# Fitting a minibinder to RecX

The target is the bacterial regulatory protein RecX: MQVVNINYSKSKEVFEVVFEDETRLLLNYNIFEKYKVSVDMDFSEAEILEMKYFSDIERAKSRAINYISGKLKTKYEVRLKLKENGFAEDIIDEVLDILEKEEYLNDRVYCEIFIEDKKN

The starting design is a 72-residue minibinder: MEPFTVSEIIQFFMKNHDLSKETAKAIVEIAVLSKERGKRKVTITIEDDDGTYEYEFDIDDGGNWKAIIIVQ

Here is the predicted structure of the unmutated complex.
């Protein structure tokens, strides 16, 4: 699939890659640079799916971290937020797992903090 | 039309679209890579809060850069 045009959206902070069949791929800076995307390059379907997957993971993670900052959130609340932003369920599932492993989310810790705060 | 240096183009995007240096360099790199693949002219569209801006990059055989701003 050949790239015919590339646009930049500052509001979404993405490069919009346009292919010859008029389909569009949104890539964050990191993935755009990693694959050295330029006009007239040819990417396989597998490469396009790979770029989209990793870019969506990074974009969704960043969106979720911004949503969490300033107030604790549950996994369910973060899932709803990412769904509202249009991320696919497989991307959301992966991001929630990452955020829990990195300790941005922990529904048990949320409950423990609340109980402890009331005692003090 | 007076040619521009790469640095001048990068700084133009940083200032006029409030972009990071890294993002502005990546946009300019689109034109560089297209030239290396045999394209002389590349059109790039930037969407920001003020609207949509279309830029055309033209690199002559001497390596001189031109940018044509087309506001939509």
């Amino acid at each position: 699939m050949q790239v015919v045009n590339i646009n930049y959206s500052k509001s979404k902070e993405v490069f919009e890659v346009v292919f010859e069949d008029e389909t569009r791929l949104l890539l964050n800076y990191n993935i755009f640079e990693k694959y050295k995307v330029s006009v007239d390059m040819d990417f396989s379907e597998a490469e396009i799916l790979e770029m989209k997957y990793f870019s969506d993971i990074e974009r969704a993670k960043s969106r979720a971290i911004n949503y969490i900052s300033g107030k604790l959130k549950t996994k369910y609340e973060v899932r709803l937020k990412l769904k509202e932003n249009g991320f696919a369920e497989d991307i959301i599932d992966e991001v929630l797992d990452i955020l829990e492993k990195e300790e941005y989310l922990n529904d048990r810790v949320y409950c423990e903090i609340f109980i402890e705060d009331k005692k003090n | 039309m007076e040619p521009f240096t790469v640095s001048e183009i990068i700084q133009f995007f940083m200032k006029n679209h409030d972009l990071s240096k890294e993002t502005a360099k990546a946009i300019v790199e689109i034109a560089v890579l297209s030239k290396e693949r045999g394209k002389r002219k590349v059109t790039i569209t930037i969407e920001d809060d003020d609207g949509t801006y279309e830029y055309e990059f033209d690199i002559d055989d001497g390596g001189n850069w031109k940018a044509i701003i087309i506001v939509q």

The binder's first strand pairs with the target's edge around N7, Y8, S9 and K10. Its second helix lies across target I6, Y8, F15, Y29 and F32, then reaches toward S38, V39, D40 and M41. All structures and outcomes here are computed, not measured. Each variant modifies the current lead, initially the starting design, and every change names a binder residue.

## The strand edge and the facing helix

The first variant is L19→F/E29→F/K39→Y/E47→K. Binder L19 rests on target Y8 and K10, E29 sits near the like-charged target E33, and K39 forms a salt bridge with target D40. Binder E47 pairs its backbone with target Y8 and K10 and hydrogen-bonds to S9. The predicted outcome is a large loss of affinity. No reliable binding arrangement emerges, so the cause cannot be traced.

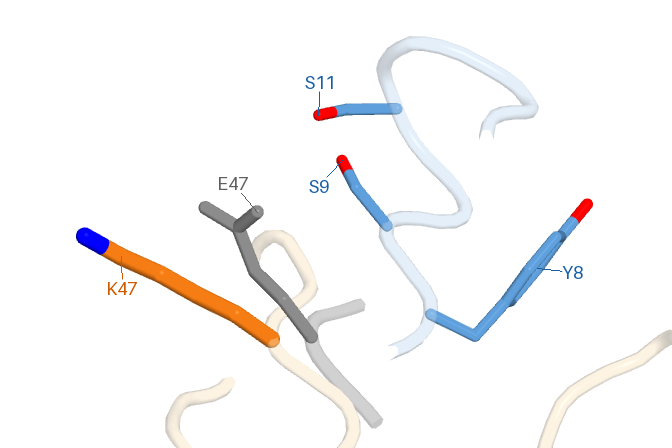
E47→K, laid onto the earlier pose near target Y8, S9 and S11, with the old side chain gray, the new one orange and target residues blue. In every panel, a dashed line is a polar contact in that particular model; some don't hold up in repeat predictions, and the text doesn't count them.

In H17→S/S34→P/R37→Y/D48→E, binder H17 and S34 only graze target K10 and V39 respectively, while R37 lies against target M41 and D48 against K10. Relative to the current lead, the variant is predicted to strongly disfavor complex formation. Its placement is uncertain, but proline lacks the backbone NH a helix needs, making position 34 one suspect.

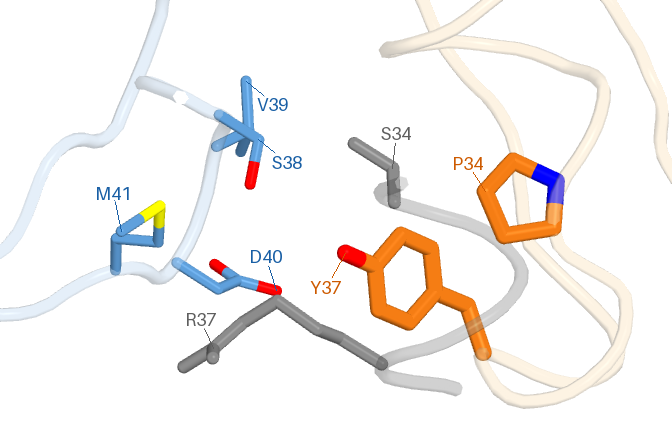
R37→Y and S34→P, laid onto the earlier pose beside target S38, V39, D40 and M41.

L19→E/T23→L/L33→Y/E47→W replaces binder L19 and T23, both touching target Y8, along with L33 on target S38 and the strand-pairing E47. Under these changes, predicted affinity moves sharply downward. The model cannot dock the variant convincingly. A charge against the target's tyrosine ring could be costly, as could the added aromatic bulk.

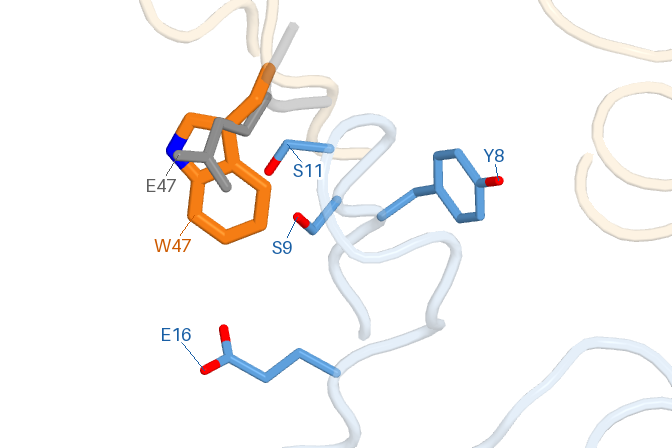
E47→W, laid onto the earlier pose near target Y8, S9, S11 and E16.

I46→V/D48→E shortens the binder residue resting on target Y8 and lengthens the one against target K10. The modelled grip is looser than before. Binder V46 hardly reaches Y8, and although E48 gains a salt bridge with K10, binder D18 loses its own. The likely result is thinner packing with no net gain in charge pairing.

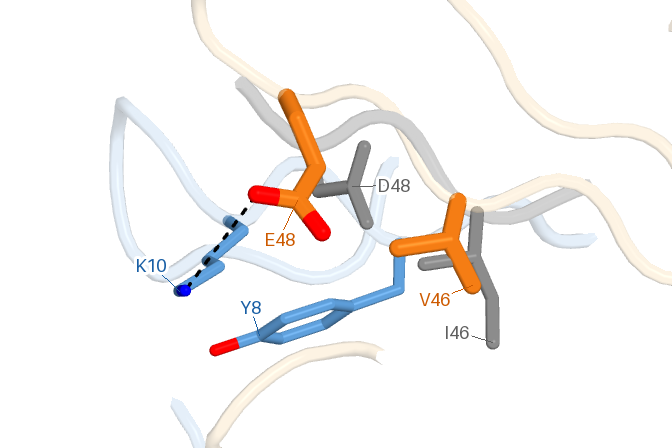
D48→E and I46→V with target Y8 and K10.

E22→M/I27→M/E47→R/D48→E alters binder E22 on target Y29, I27 on target Y8 and F15, and both acidic residues at the strand's end. This variant is expected to bind less strongly than the current lead. With no dependable pose, the reason stays open, and the starting design remains the lead.

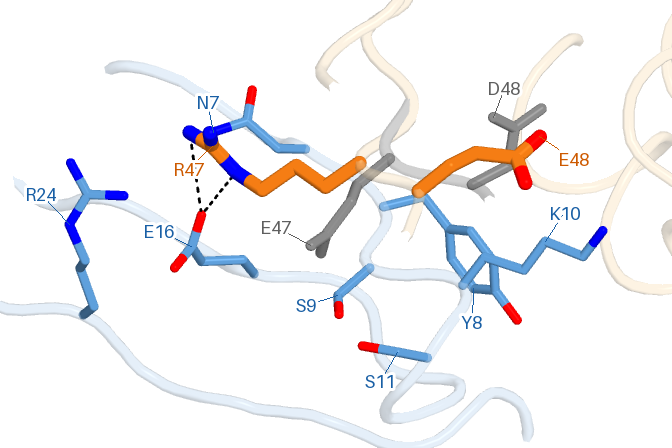
E47→R and D48→E beside target N7 through S11, E16 and R24.

## Around target N5, N7 and the loop at D40

In T45→L/W65→F, binder T45 lies against target N7 and pairs its backbone with target Y8, while W65 has no lasting target contact. According to the structural model, the pair increases binding, and both changes carry forward. Binder L45 retains the old contacts and adds a hydrogen bond from its backbone to N7. F65 stays out of contact. The strand may sit better, though either change could be responsible.

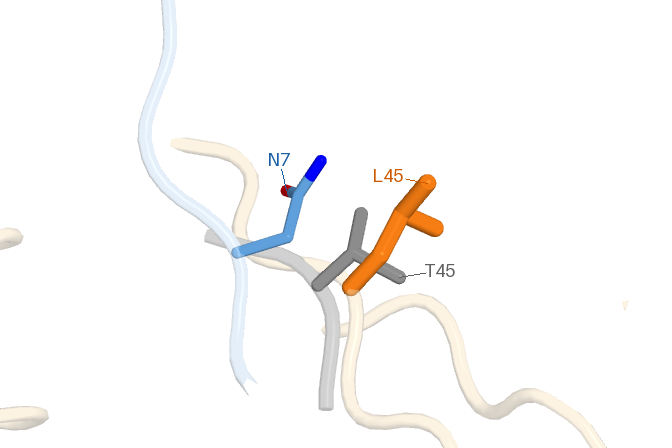
T45→L next to target N7.

F4→M/K39→H/I44→V/I59→A includes binder K39, which touches target V39 and salt-bridges to D40, and I44, which brushes target I6 and N7. Binder F4 and I59 make no persistent contact. The prediction is a gain of affinity, and this becomes the current lead. Binder H39 hydrogen-bonds to D40, V44 remains marginal, and the other two stay clear of the target. Histidine may hold the aspartate with less flexibility than lysine, but changes within the binder's fold could matter too.

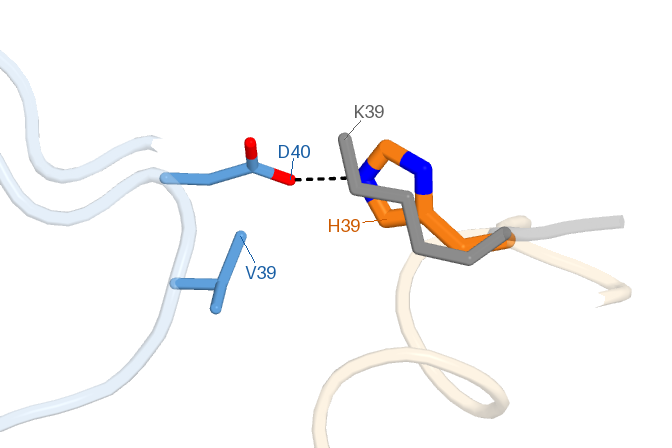
K39→H with target V39 and D40.

L33→K/V42→Q replaces binder L33, now only skimming target S38, and V42, which has no regular contact. Relative to the current lead, the model suggests that this favors complex formation, so both changes stay. Binder K33 settles against S38, and Q42 hydrogen-bonds to target N5. Longer side chains with polar ends plausibly suit these polar margins better than short hydrophobic ones.

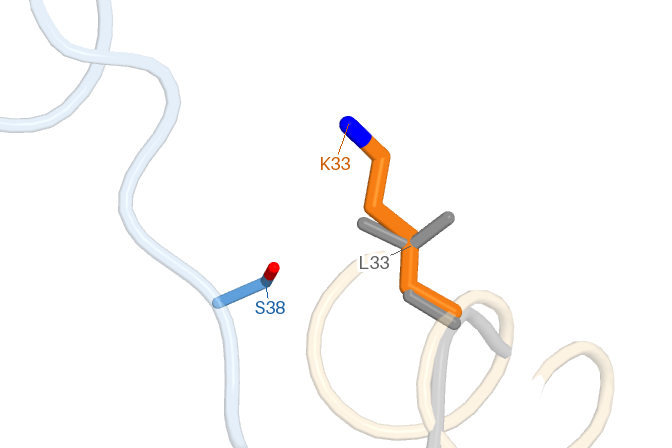
L33→K beside target S38.

## The hydrophobic patch

E22→I/I27→V/I30→A/Q42→M changes binder E22 on target Y29, I27 on Y8 and F15, I30 on I6, F15 and F32, and Q42 at N5. Under this combination, computed affinity drops steeply. No trustworthy complex is found. Shrinking two neighboring isoleucines probably leaves the patch underfilled, and methionine cannot reproduce glutamine's hydrogen bonding.

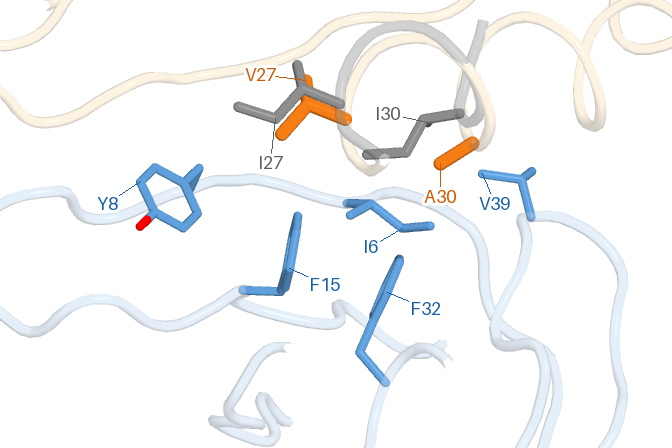
I30→A and I27→V facing target I6, Y8, F15, F32 and V39.

T23→M/I30→V/V44→D involves binder T23 on target Y8, I30 on the same hydrophobic patch, and V44 at the fringe of target I6 and N7. The predicted grip is far looser than before, and the binder's position is unresolved. Aspartate is a poor strand former and would bring charge near the target's isoleucine, so position 44 is a plausible culprit.

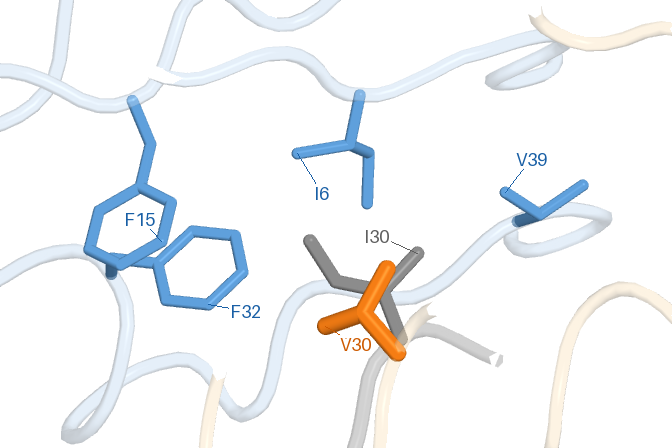
I30→V, laid onto the earlier pose near target I6, F15, F32 and V39.

## The contacts around target K10

H17→G/I30→L/E47→P/D48→E again alters binder I30 on the patch. By now, binder H17 hydrogen-bonds through its backbone to target K10, and D48 salt-bridges to it. Binder E47 pairs with target Y8 and K10 and hydrogen-bonds to S9 and S11. The variant is predicted to bind much less strongly than the current lead. It has no clear pose, but proline cannot donate a backbone hydrogen bond and probably disrupts the strand pairing.

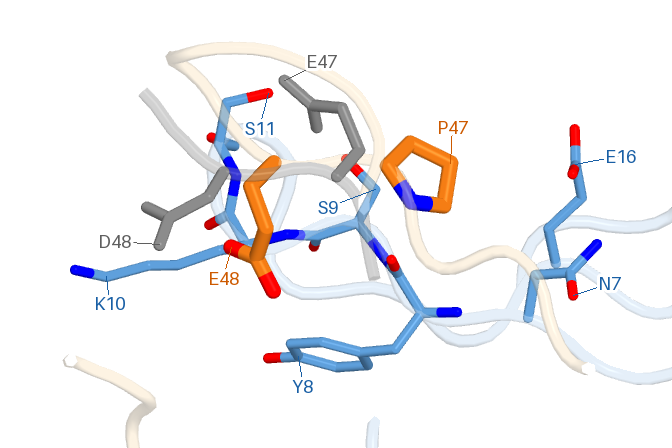
E47→P and D48→E, laid onto the earlier pose along target N7 through S11 and E16.

D18→S/L45→M replaces binder D18, only lightly touching target K10 in this lead, and L45, which lies along target N7 and Y8. In the structural model, binding is essentially unaffected, and neither change is kept. Binder S18 remains marginal and M45 preserves the leucine's contacts, perhaps because the hydrogen bonds there use the backbone. Elsewhere, binder H17 loses its bond to K10, E47 stops packing against target S9, and D48 trades its salt bridge for simple contact, at little apparent net cost.

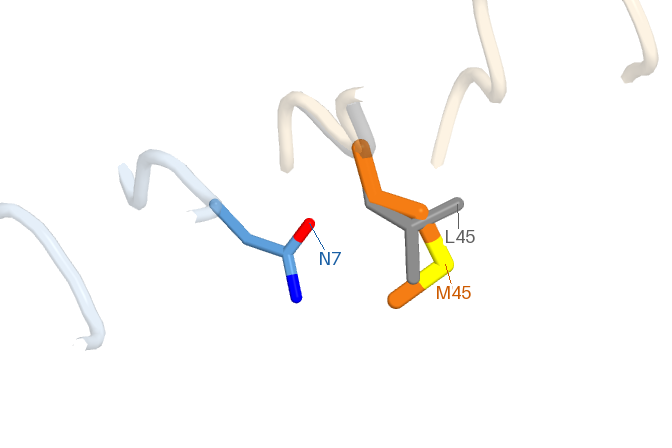
L45→M next to target N7.

## The aromatic face and its neighbors

In M1→G/T23→I/A67→L, binder T23 touches target Y8, while M1 and A67 have no sustained contact. The predicted outcome is a gain of affinity, and all three changes join the current lead. Binder I23 reaches target F15 and Y29 as well as Y8, while D48 again swaps its K10 salt bridge for packing. Isoleucine keeps threonine's branched shape but replaces the hydroxyl with hydrocarbon, which should suit these rings. G1 and L67 stay off the interface, though indirect contributions remain possible.

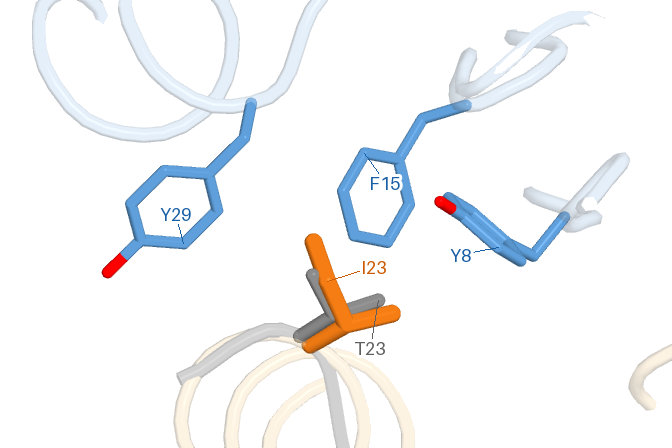
T23→I among target Y8, F15 and Y29.

E22→I/L45→M/I46→L/E47→K changes binder E22 on target Y29, L45 on N7, I46 just brushing Y8, and E47 along Y8 through S11. Relative to the current lead, the variant appears to disfavor complex formation in the model. The first three replacements keep similar contacts, and K47 retains the backbone pairing but loses the hydrogen bonds to target S9 and S11. Binder I23 and I27 both lose touch with target F15, so a poorer helix fit may contribute.

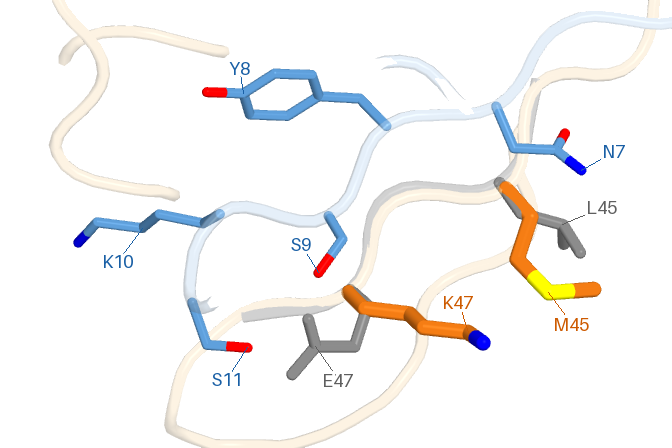
E47→K and L45→M along target N7 through S11.

L19→F/I30→M/D49→P replaces binder L19 on target Y8 and K10, I30 on I6 and F15, and D49, which grazes S11. Under these changes, expected affinity falls a long way. Binder F19 keeps its partners, P49 meets target K10, and M30 exchanges target F15 for F32. Binder I27 also loses F15, K33 leaves target S38, and D18 loses a salt bridge it has with K10 in this lead. New salt bridges, from binder R37 to target D40 and binder D48 to K10, apparently cannot offset the disturbed packing.

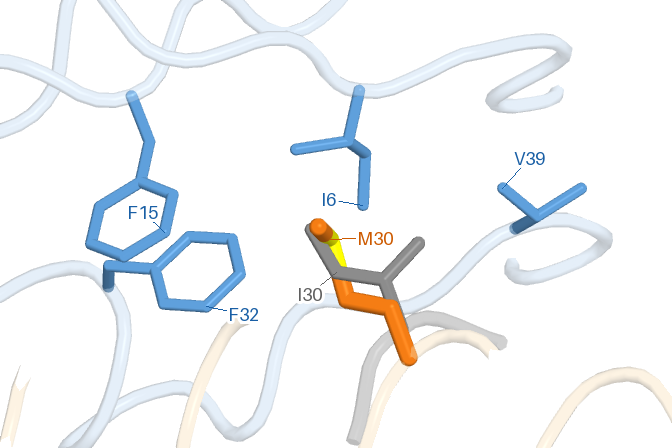
I30→M facing target I6, F15, F32 and V39.

D18→N/E22→M/I30→V/E47→K alters binder D18's salt bridge with target K10, E22 on Y29, I30 on I6 and F15, and E47's hydrogen bonds along the strand edge. The modelled grip is about as tight as before, so the current lead stands. Binder N18 only skims K10, M22 stays on Y29, and both V30 and I23 lack contact with F15. Binder K47 keeps the backbone pairing and salt-bridges to target E16, though it sits near the like-charged R24, while D48 regains its bridge to K10. Gains and losses may cancel. Evidently V30 and K47 can be tolerated, so neither is a sure explanation for earlier losses.

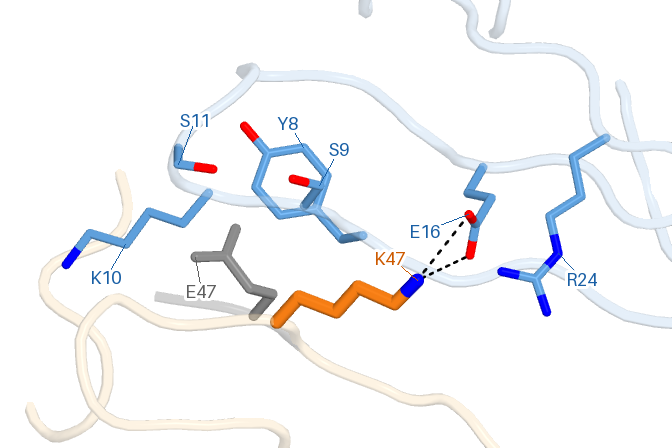
E47→K near target Y8 through S11, E16 and R24.

## The complete interface

The best design overall is the M1→G/T23→I/A67→L variant, which also carries T45→L/W65→F, F4→M/K39→H/I44→V/I59→A and L33→K/V42→Q. It is predicted to bind far better than the start, with a confidently modelled interface.

Its sequence is: GEPMTVSEIIQFFMKNHDLSKEIAKAIVEIAVKSKERGHRKQTVLIEDDDGTYEYEFDADDGGNFKLIIIVQ

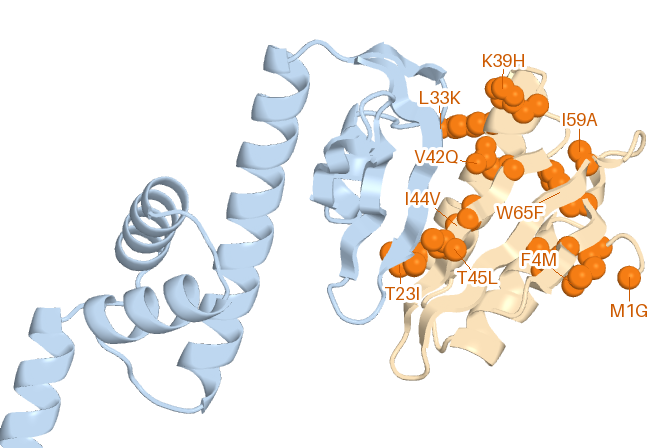
The final complex, with the target pale blue, the binder pale orange and side chains that differ from the start as orange spheres.

The predictions favor branched hydrophobic side chains over target I6, Y8, F15 and Y29: binder L19, I23, I27 and I30, with small A26 among them. Leucine and methionine at 23 appear only in much poorer combinations, so isoleucine is the supported choice. They also favor intact backbone pairing at binder 45 and 47, with leucine or methionine at 45 and glutamate at 47 reaching target S9 and S11.

At the margins, the favored side chains are polar: binder Q42 for target N5, K33 and R37 for S38, H39 for D40, and aspartates at 18 and 48 around K10. Individual salt bridges there appear interchangeable.

The predictions argue against proline in the helix or paired strand, acidic residues at binder 19 or 44, and shrinking 27 and 30 together. Every variant with phenylalanine at 19 or glutamate at 48 also fares worse. Because no change is tested alone, these preferences remain inferences from combinations.